The target is the preprotein translocase subunit SecB from a Synergistaceae bacterium.

Target sequence: MTKRIVAGNLPLKICSRFFEKTCVSIIPPAGDIGEENGVFLPESFNVAFHIGKVKDMPKCWDCSVSIQSLPRGDNKPLTLEYEVVAGGRFMNEDPAEETDDIILRIQVTASSVLIGMIREHIAAVTSGSPIGTHYIPPIQIAIKDEPKSKEKNAKDSKPKSIRKSTVKNTK

Starting nanobody, numbered sequentially along its chain: QVQLVESGGGLVQPGRSLRLSCAASGYDYDDYNMAWYRQAPGKQRELVASIYVGNITDYADSVKGRFTISRDNGKNTVYLQMNSLKPEDTAVYYCNVPFRNYWGQGTQVTVSS

Computed backbone of the complex, before any changes:
């Protein structure tokens, strides 16, 4: 087998990055509550992806990612709750026409940047807290092989920006 | 200021067709994700159909084969063609832009004999 990992380039310029929403709540449990340390962390979270082609700016894309903690399955009140939304503007510097596959790669790459931002942001906000630094786990963005819809095609497809994806915390 | 305006709703007999339109204004994107939702009285709002960048579509099971979502490229208008309408399709239909969660005012569709 001759396959290996190499550094490849999608010539995608990061024009801007920002947080659209930061909601982080750390509510310590009462001193005599339950678990040995009394800390109830999220076991899962939703990830939502959004993309839009910027009007009148060729090859320019706005992307955003939302990450939101979910209630625990055991119904214990969370010590840590979060909802963070990061967005950015990305410009594709490749002169070739943007095919659907290229657009998906743009979204994956941009979303990966934004997820990394959110991870470090949550870590920074929680680092001075009684629960200590919290990292969300790595998130692998997958592209599902779904048929592209055409005017005659009524087959199912899975939207990436409208459906939320639940990710389990595997720490 | 972003505005989404739905139109094309009305009263129709079962088995007939309607075409809904959603026109977006004040939204500075040429291609973006759009969805149609519906809400019948006393029920939760449910996803009906979605169209994504690159014209990928998805449909609720209850409407597959009867409804078609489409977009007029470059005109910020999304359509929902509703064929073979049934009384259970009666609802207020809303268009939605999930980026920033924009919603229209809704258009009423009533299917009754």
């Amino acid at each position: 087998m001759t396959k290996r990992i190499v550094a490849g380039n999608l010539p995608l310029k990061i024009c801007s990055r920002f947080f659209e929403k930061t909601c982080v709540s750390i509510i310590p449990p009462a001193g005599d509550i339950g678990e040995e340390n009394g800390v109830f962390l999220p076991e899962s979270f939703n990830v939502a992806f959004h993309i839009g082609k910027v009007k009148d700016m060729p090859k320019c894309w706005d992307c955003s990612v939302s990450i939101q903690s979910l209630p625990r399955g055991d119904n214990k009140p969370l010590t840590l709750e979060y909802e963070v939304v990061a967005g950015g503007r990305f410009m594709n510097e490749d002169p070739a026409e943007e095919t659907d596959d290229i657009i998906l790669r743009i979204q994956v790459t941009a979303s990966s940047v934004l997820i990394g931002m959110i991870r470090e942001h949550i870590a920074a906000v929680t680092s001075g807290s009684p629960i200590g630094t919290h990292y969300i786990p790595p998130i692998q963005i997958a592209i599902k092989d779904e048929p592209k819809s055409k005017e005659k095609n009524a087959k199912d497809s899975k939207p990436k920006s409208i459906r939320k994806s639940t990710v389990k915390n595997t720490k | 200021q972003v505005q989404l305006v739905e139109s094309g709703g009305g009263l129709v007999q079962p088995g007939r067709s309607l075409r809904l339109s959603c026109a977006a204004s004040g939204y500075d994107y040429d291609d973006y994700n759009m969805a149609w939702y519906r809400q019948a009285p006393g029920k939760q709002r449910e996803l009906v159909a979605s169209i994504y960048v690159g014209n990928i579509t998805d449909y609720a099971d209850s409407v597959k084969g009867r409804f078609t979502i489409s977009r007029d490229n470059g005109k910020n208008t999304v359509y929902l063609q509703m064929n073979s309408l049934k009384p259970e399709d009666t609802a207020v239909y809303y268009c939605n832009v999930p980026f920033r969660n924009y919603w229209g005012q809704g258009t009423q569709v009533t299917v009754s004999s």

All structures and binding outcomes here are computed predictions, not measurements.

## Variant 1

Q: The binder's Asn33, in CDR1, grazes target Ile51. Does Asn33 to Leu gain or lose affinity compared with the starting design, our reference?

A: It loses predicted affinity. The variant cannot be placed reliably on the target, so contacts offer no explanation.

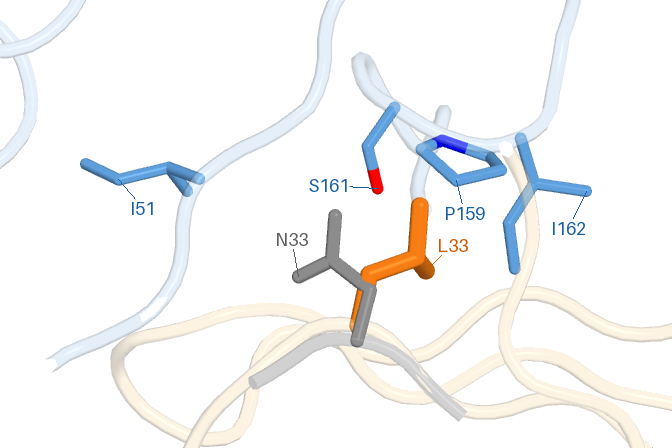
Asn33 to Leu overlaid on the reference pose, with the old side chain gray, the new one orange, and target residues, including Ile51 and Ile162, blue. The close-ups each come from a single predicted structure, whose polar contacts are dashed; the text follows the consensus of the predictions, so the two can differ.

## Variant 2

Q: Ala35, in CDR1, lightly brushes target Ile162. Where does Ala35 to Gly stand relative to the reference?

A: About level in predicted binding, so Ala35 stays. Glycine makes no lasting contact, the pose shifts, and binder Phe99 gains packing against target Cys63. The methyl group probably contributes little.

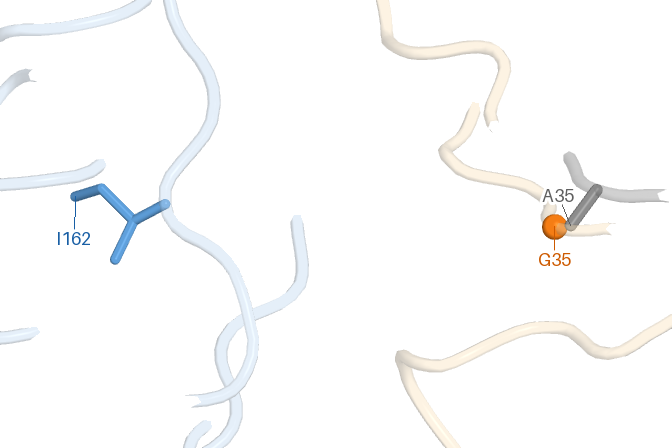
Ala35 to Gly, with target Ile162.

## Variant 3

Q: Ile56, in CDR2, has no consistent target contact. How does Ile56 to Phe alter the interaction?

A: The predicted interaction is enhanced, and this becomes the reference. Phe56 rests against target Glu146 and Lys148, suggesting that the ring reaches surface that isoleucine misses in this pose.

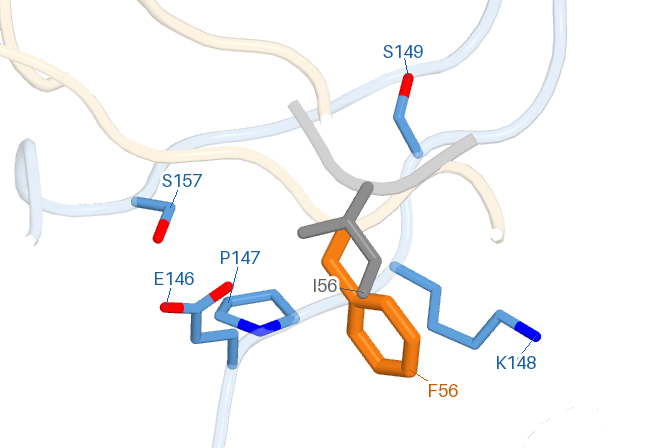
Ile56 to Phe, with target Glu146, Pro147 and Lys148.

## Variant 4

Q: Phe99, in CDR3, nestles among target strand residues Ala48, Phe49, His50, Ser64, Val65, Ser66 and Val85. How would you describe the impact of Phe99 to Tyr?

A: Strongly negative for predicted binding, and no dependable pose emerges. The added hydroxyl may be hard to fit or costly to bury in this patch.

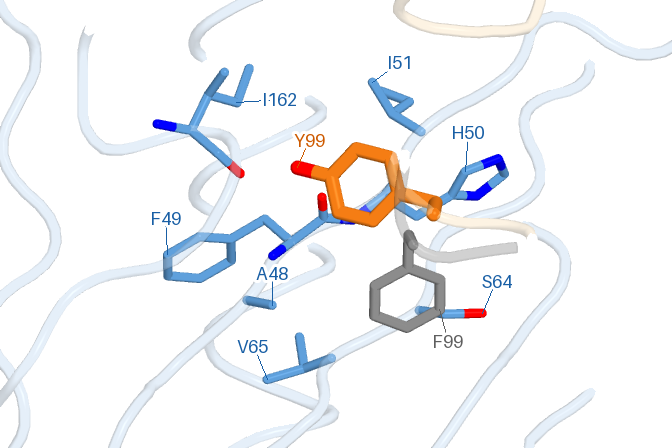
Phe99 to Tyr on the reference pose, with target Phe49, His50 and Ser64.

## Variant 5

Q: Asp58, in CDR2, touches target Lys160 and lies near the like-charged Glu146. Up, down or flat: binding after Asp58 to Tyr?

A: Sharply down in the prediction, with the placement uncertain. Any relief from repulsion may be outweighed by the ring's bulk or by lost attraction to the lysine.

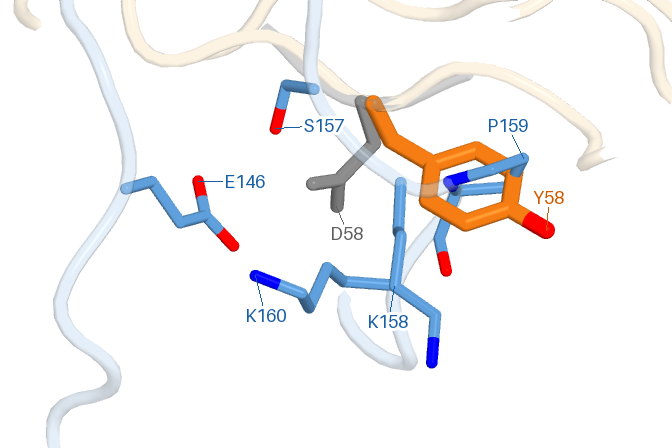
Asp58 to Tyr on the reference pose, with target Glu146 and Lys160.

## Variant 6

Q: In the Phe56 reference, binder Asn33 makes no persistent target contact. Would Asn33 to Leu strengthen the grip here?

A: No, it greatly weakens the predicted grip, again leaving the pose unresolved. The small polar side chain may support the binder's own loop shape.

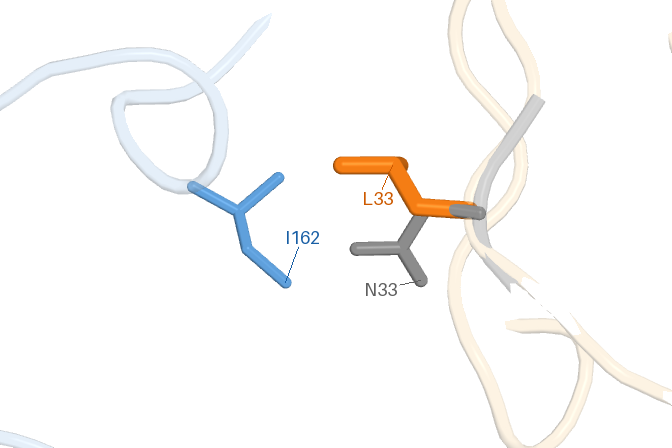
Asn33 to Leu on the reference pose, with target Ile162.

## Variant 7

Q: Arg100, in CDR3, forms a salt bridge with target Glu20 and a hydrogen bond to target Ser64. Does Arg100 to Phe gain or lose affinity?

A: It loses a great deal of predicted affinity and has no reliable pose. A likely reason is that phenylalanine's side chain can satisfy neither polar partner.

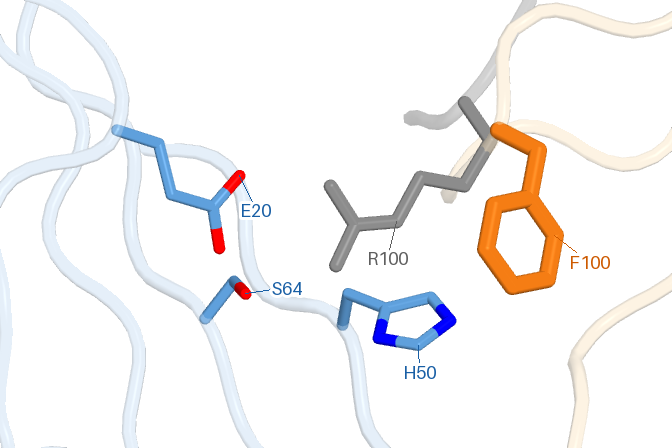
Arg100 to Phe on the reference pose, with target Glu20, His50 and Ser64.

## Variant 8

Q: Asp28, in CDR1, shares a backbone hydrogen bond with target Lys55, while binder Phe56 lies against target Glu146 and Lys148. Where do Asp28 to Pro and Phe56 to Trp together leave the binder?

A: Ahead in predicted binding, so both edits enter the reference. Pro28 keeps the backbone bond, and Trp56 meets Leu104 on a target helix. The pose moves, and binder Tyr27 loses its hydrogen bond to target His50. Proline may stiffen CDR1, but this comparison cannot credit either edit alone.

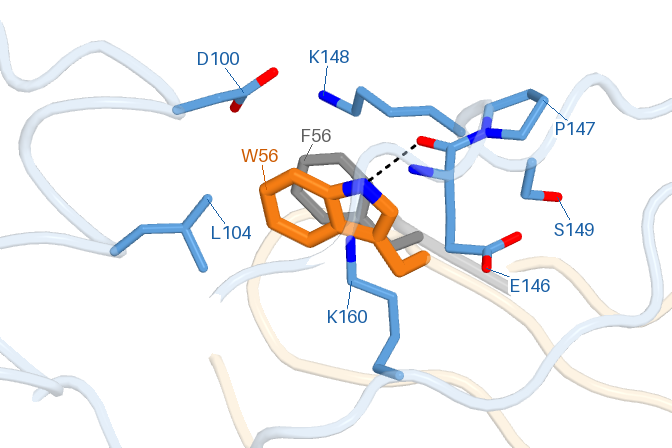
Phe56 to Trp, with target Leu104, Glu146 and Lys148.

## Variant 9

Q: Binder Phe99 still occupies its patch on the target strands, including Val65 and Val85. How does Phe99 to Leu alter the interaction?

A: The predicted interaction is diminished. In a shifted pose, leucine keeps the other partners but loses both valines, probably because it fills the site less completely.

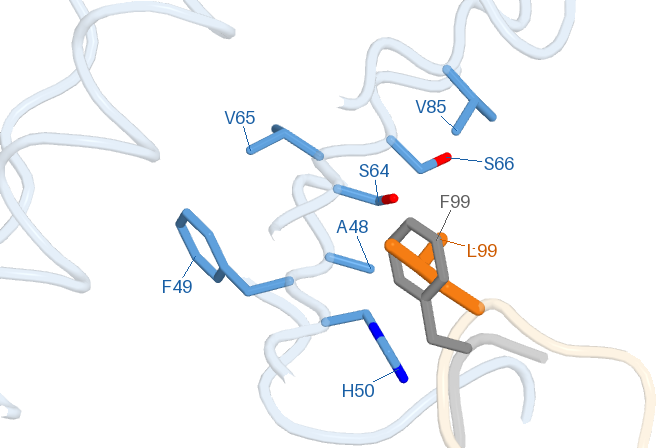
Phe99 to Leu, with target His50, Val65 and Val85.

## Variant 10

Q: Binder Arg100 still bonds to target Glu20 and Ser64. What is the impact of Arg100 to Tyr?

A: Most likely negligible for predicted binding, so Arg100 stays. Tyrosine hydrogen-bonds to both partners and leans on target Glu20 and His50. As the pose adjusts, binder Tyr27 and Tyr29 also engage His50. Set beside phenylalanine, this suggests that hydrogen bonding matters more here than charge.

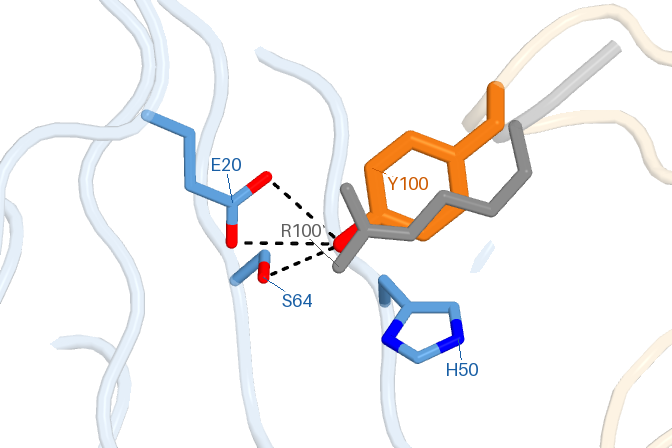
Arg100 to Tyr, with target Glu20, His50 and Ser64.

## Variant 11

Q: Tyr29, in CDR1, lies across target Gly52, Lys53, Val54 and Asp62, hydrogen-bonding to Asp62. Gly54, in CDR2, just reaches target Asp100. Up, down or flat after Tyr29 to Ala with Gly54 to Ile?

A: Predicted binding is far down, with no trustworthy pose. Losing the ring, crowding CDR2, or both could be responsible.

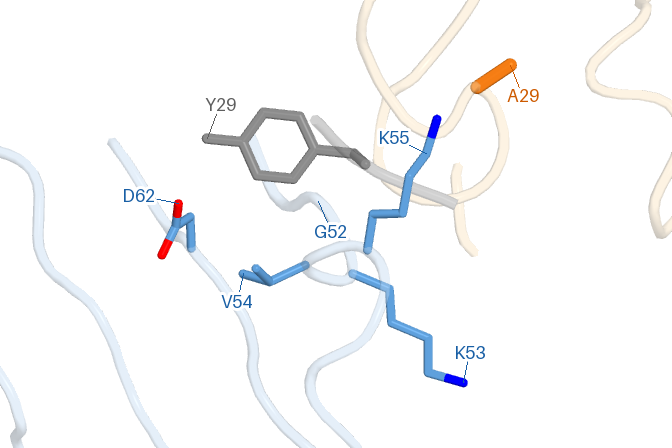
Tyr29 to Ala on the reference pose, with target Lys53, Val54 and Asp62.

## Variant 12

Q: Binder Pro28 hydrogen-bonds to target Lys55, backbone to backbone. Would Pro28 to Val strengthen the grip?

A: No, the modelled grip weakens. The bond survives, but the pose changes and binder Asp58 comes near the negative charge of target Glu146. Proline's advantage may lie in restraining the loop.

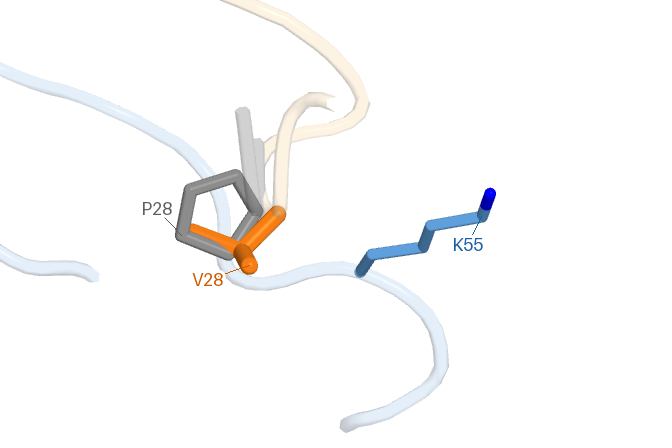
Pro28 to Val, with target Lys55.

## Variant 13

Q: Binder Trp56 sits against target Leu104. Does Trp56 to Ile gain or lose affinity?

A: It gains predicted affinity and becomes the reference. Isoleucine only skims Leu104, but in the new pose binder Tyr27 regains its hydrogen bond to target His50, which binder Tyr29 also touches. The smaller residue may let CDR1 seat better, so the value of a ring here seems to depend on context. This design differs from the start only by Pro28, which supports a benefit from that edit.

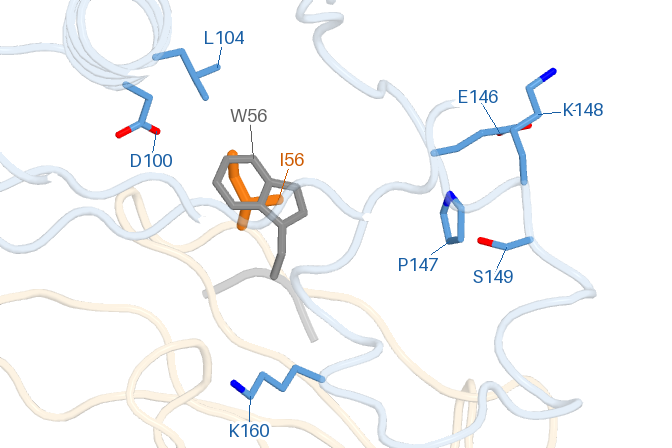
Trp56 to Ile, with target Asp100, Leu104 and Glu146.

## Variant 14

Q: Binder Asn33 now makes glancing contact with target Phe49 and Ile51. Where does Asn33 to Trp stand relative to the reference?

A: Far behind in predicted binding, without a settled pose. As with leucine, a larger hydrophobic side chain may disturb the loop.

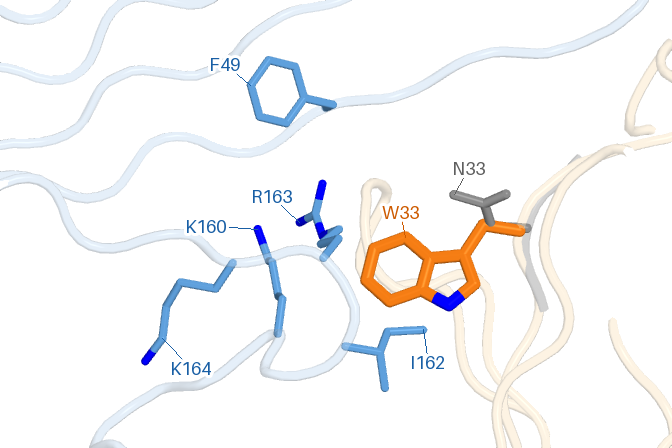
Asn33 to Trp on the reference pose, with target Phe49, Ile162 and Arg163.

## Variant 15

Q: Binder Phe99 retains its strand contacts, including target Ala48, Val65 and Val85. How does Phe99 to Leu alter the interaction in this reference?

A: The computed interaction is greatly diminished. The binder shifts, and leucine touches target Phe49, His50, Ser64 and Ser66 but loses Ala48 and both valines. Again, the site appears to need the ring's reach.

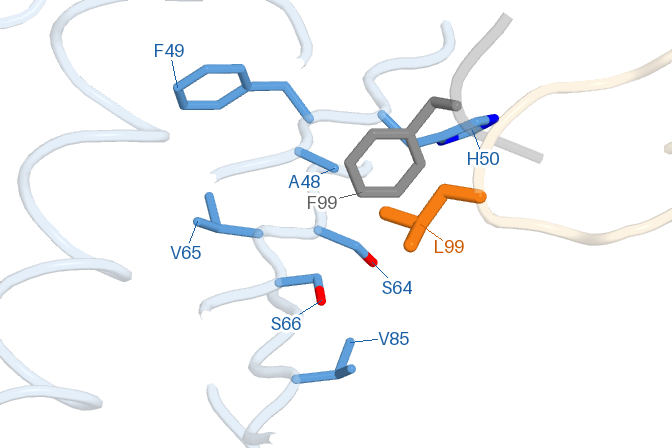
Phe99 to Leu, with target Ala48, Val65 and Val85.

## Variant 16

Q: Binder Tyr29 covers target His50, Gly52, Lys53 and Val54 and hydrogen-bonds to Asp62. How would you describe the impact of Tyr29 to Asn?

A: Severely negative for predicted binding, and the pose is unclear. Asparagine can hydrogen-bond, but is probably too short to replace tyrosine's bond and broad packing.

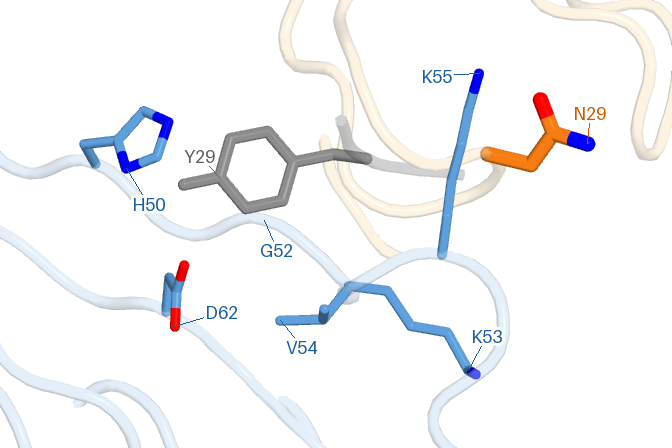
Tyr29 to Asn on the reference pose, with target His50, Val54 and Asp62.

## Variant 17

Q: Asp31, in CDR1, hydrogen-bonds through its backbone to that of target Lys53. Up, down or flat after Asp31 to Tyr?

A: Predicted binding is up, and the edit is kept. The pose shifts, the backbone bond persists, and Tyr31 settles against target Trp61. This added aromatic packing plausibly explains the gain.

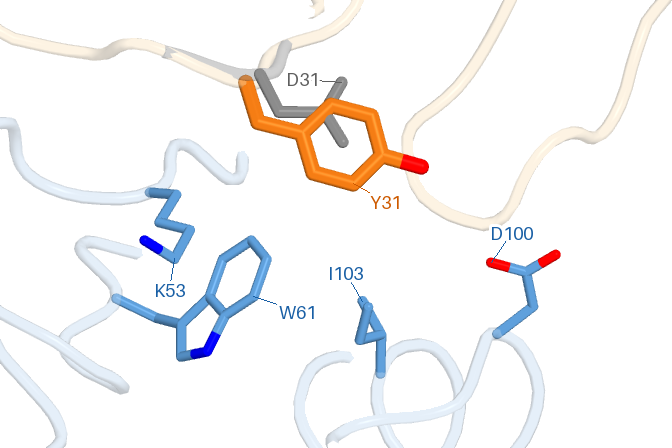
Asp31 to Tyr, with target Lys53, Trp61, Asp100 and Ile103.

## What the predictions favor

The best design is variant 17, which carries Asp28 to Pro and Asp31 to Tyr, with position 56 back at isoleucine. Its interface is confidently modelled, and its predicted binding is far better than the start's.

Final sequence: QVQLVESGGGLVQPGRSLRLSCAASGYPYDYYNMAWYRQAPGKQRELVASIYVGNITDYADSVKGRFTISRDNGKNTVYLQMNSLKPEDTAVYYCNVPFRNYWGQGTQVTVSS

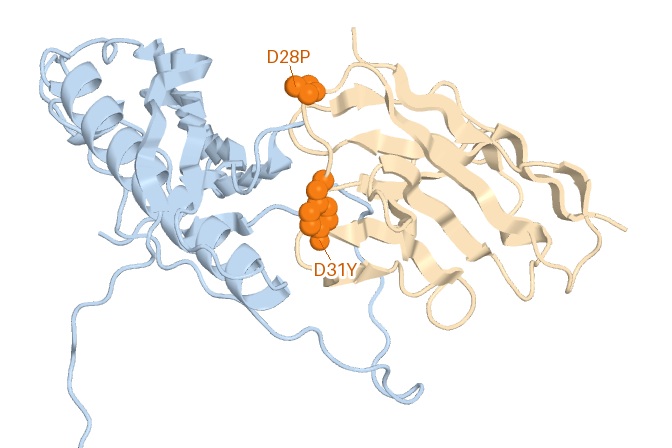
The final complex, with the target pale blue, the binder pale orange, and the side chains that differ from the start as orange spheres.

The predictions favor a CDR1 whose backbone pairs with target Lys53 and Lys55, with a rigid proline at 28, a tyrosine at 29 reaching target Asp62, and a tyrosine at 31 against target Trp61. In CDR3, they favor phenylalanine at 99 to fill the patch on the strands, and a long hydrogen-bond donor at 100, arginine or tyrosine, for target Glu20 and Ser64. In CDR2, Val53 lies against target Ile51 and Trp61 and Asn55 bonds to target Asp100, though neither is tested by an edit. With Pro28 present, isoleucine at 56 is preferred to tryptophan beside target Leu104.

The predictions argue against shortening Tyr29, putting bulky hydrophobic residues at 33, swapping Asp58 for tyrosine, replacing Phe99 with leucine or tyrosine, or leaving the side chain at 100 unable to hydrogen-bond.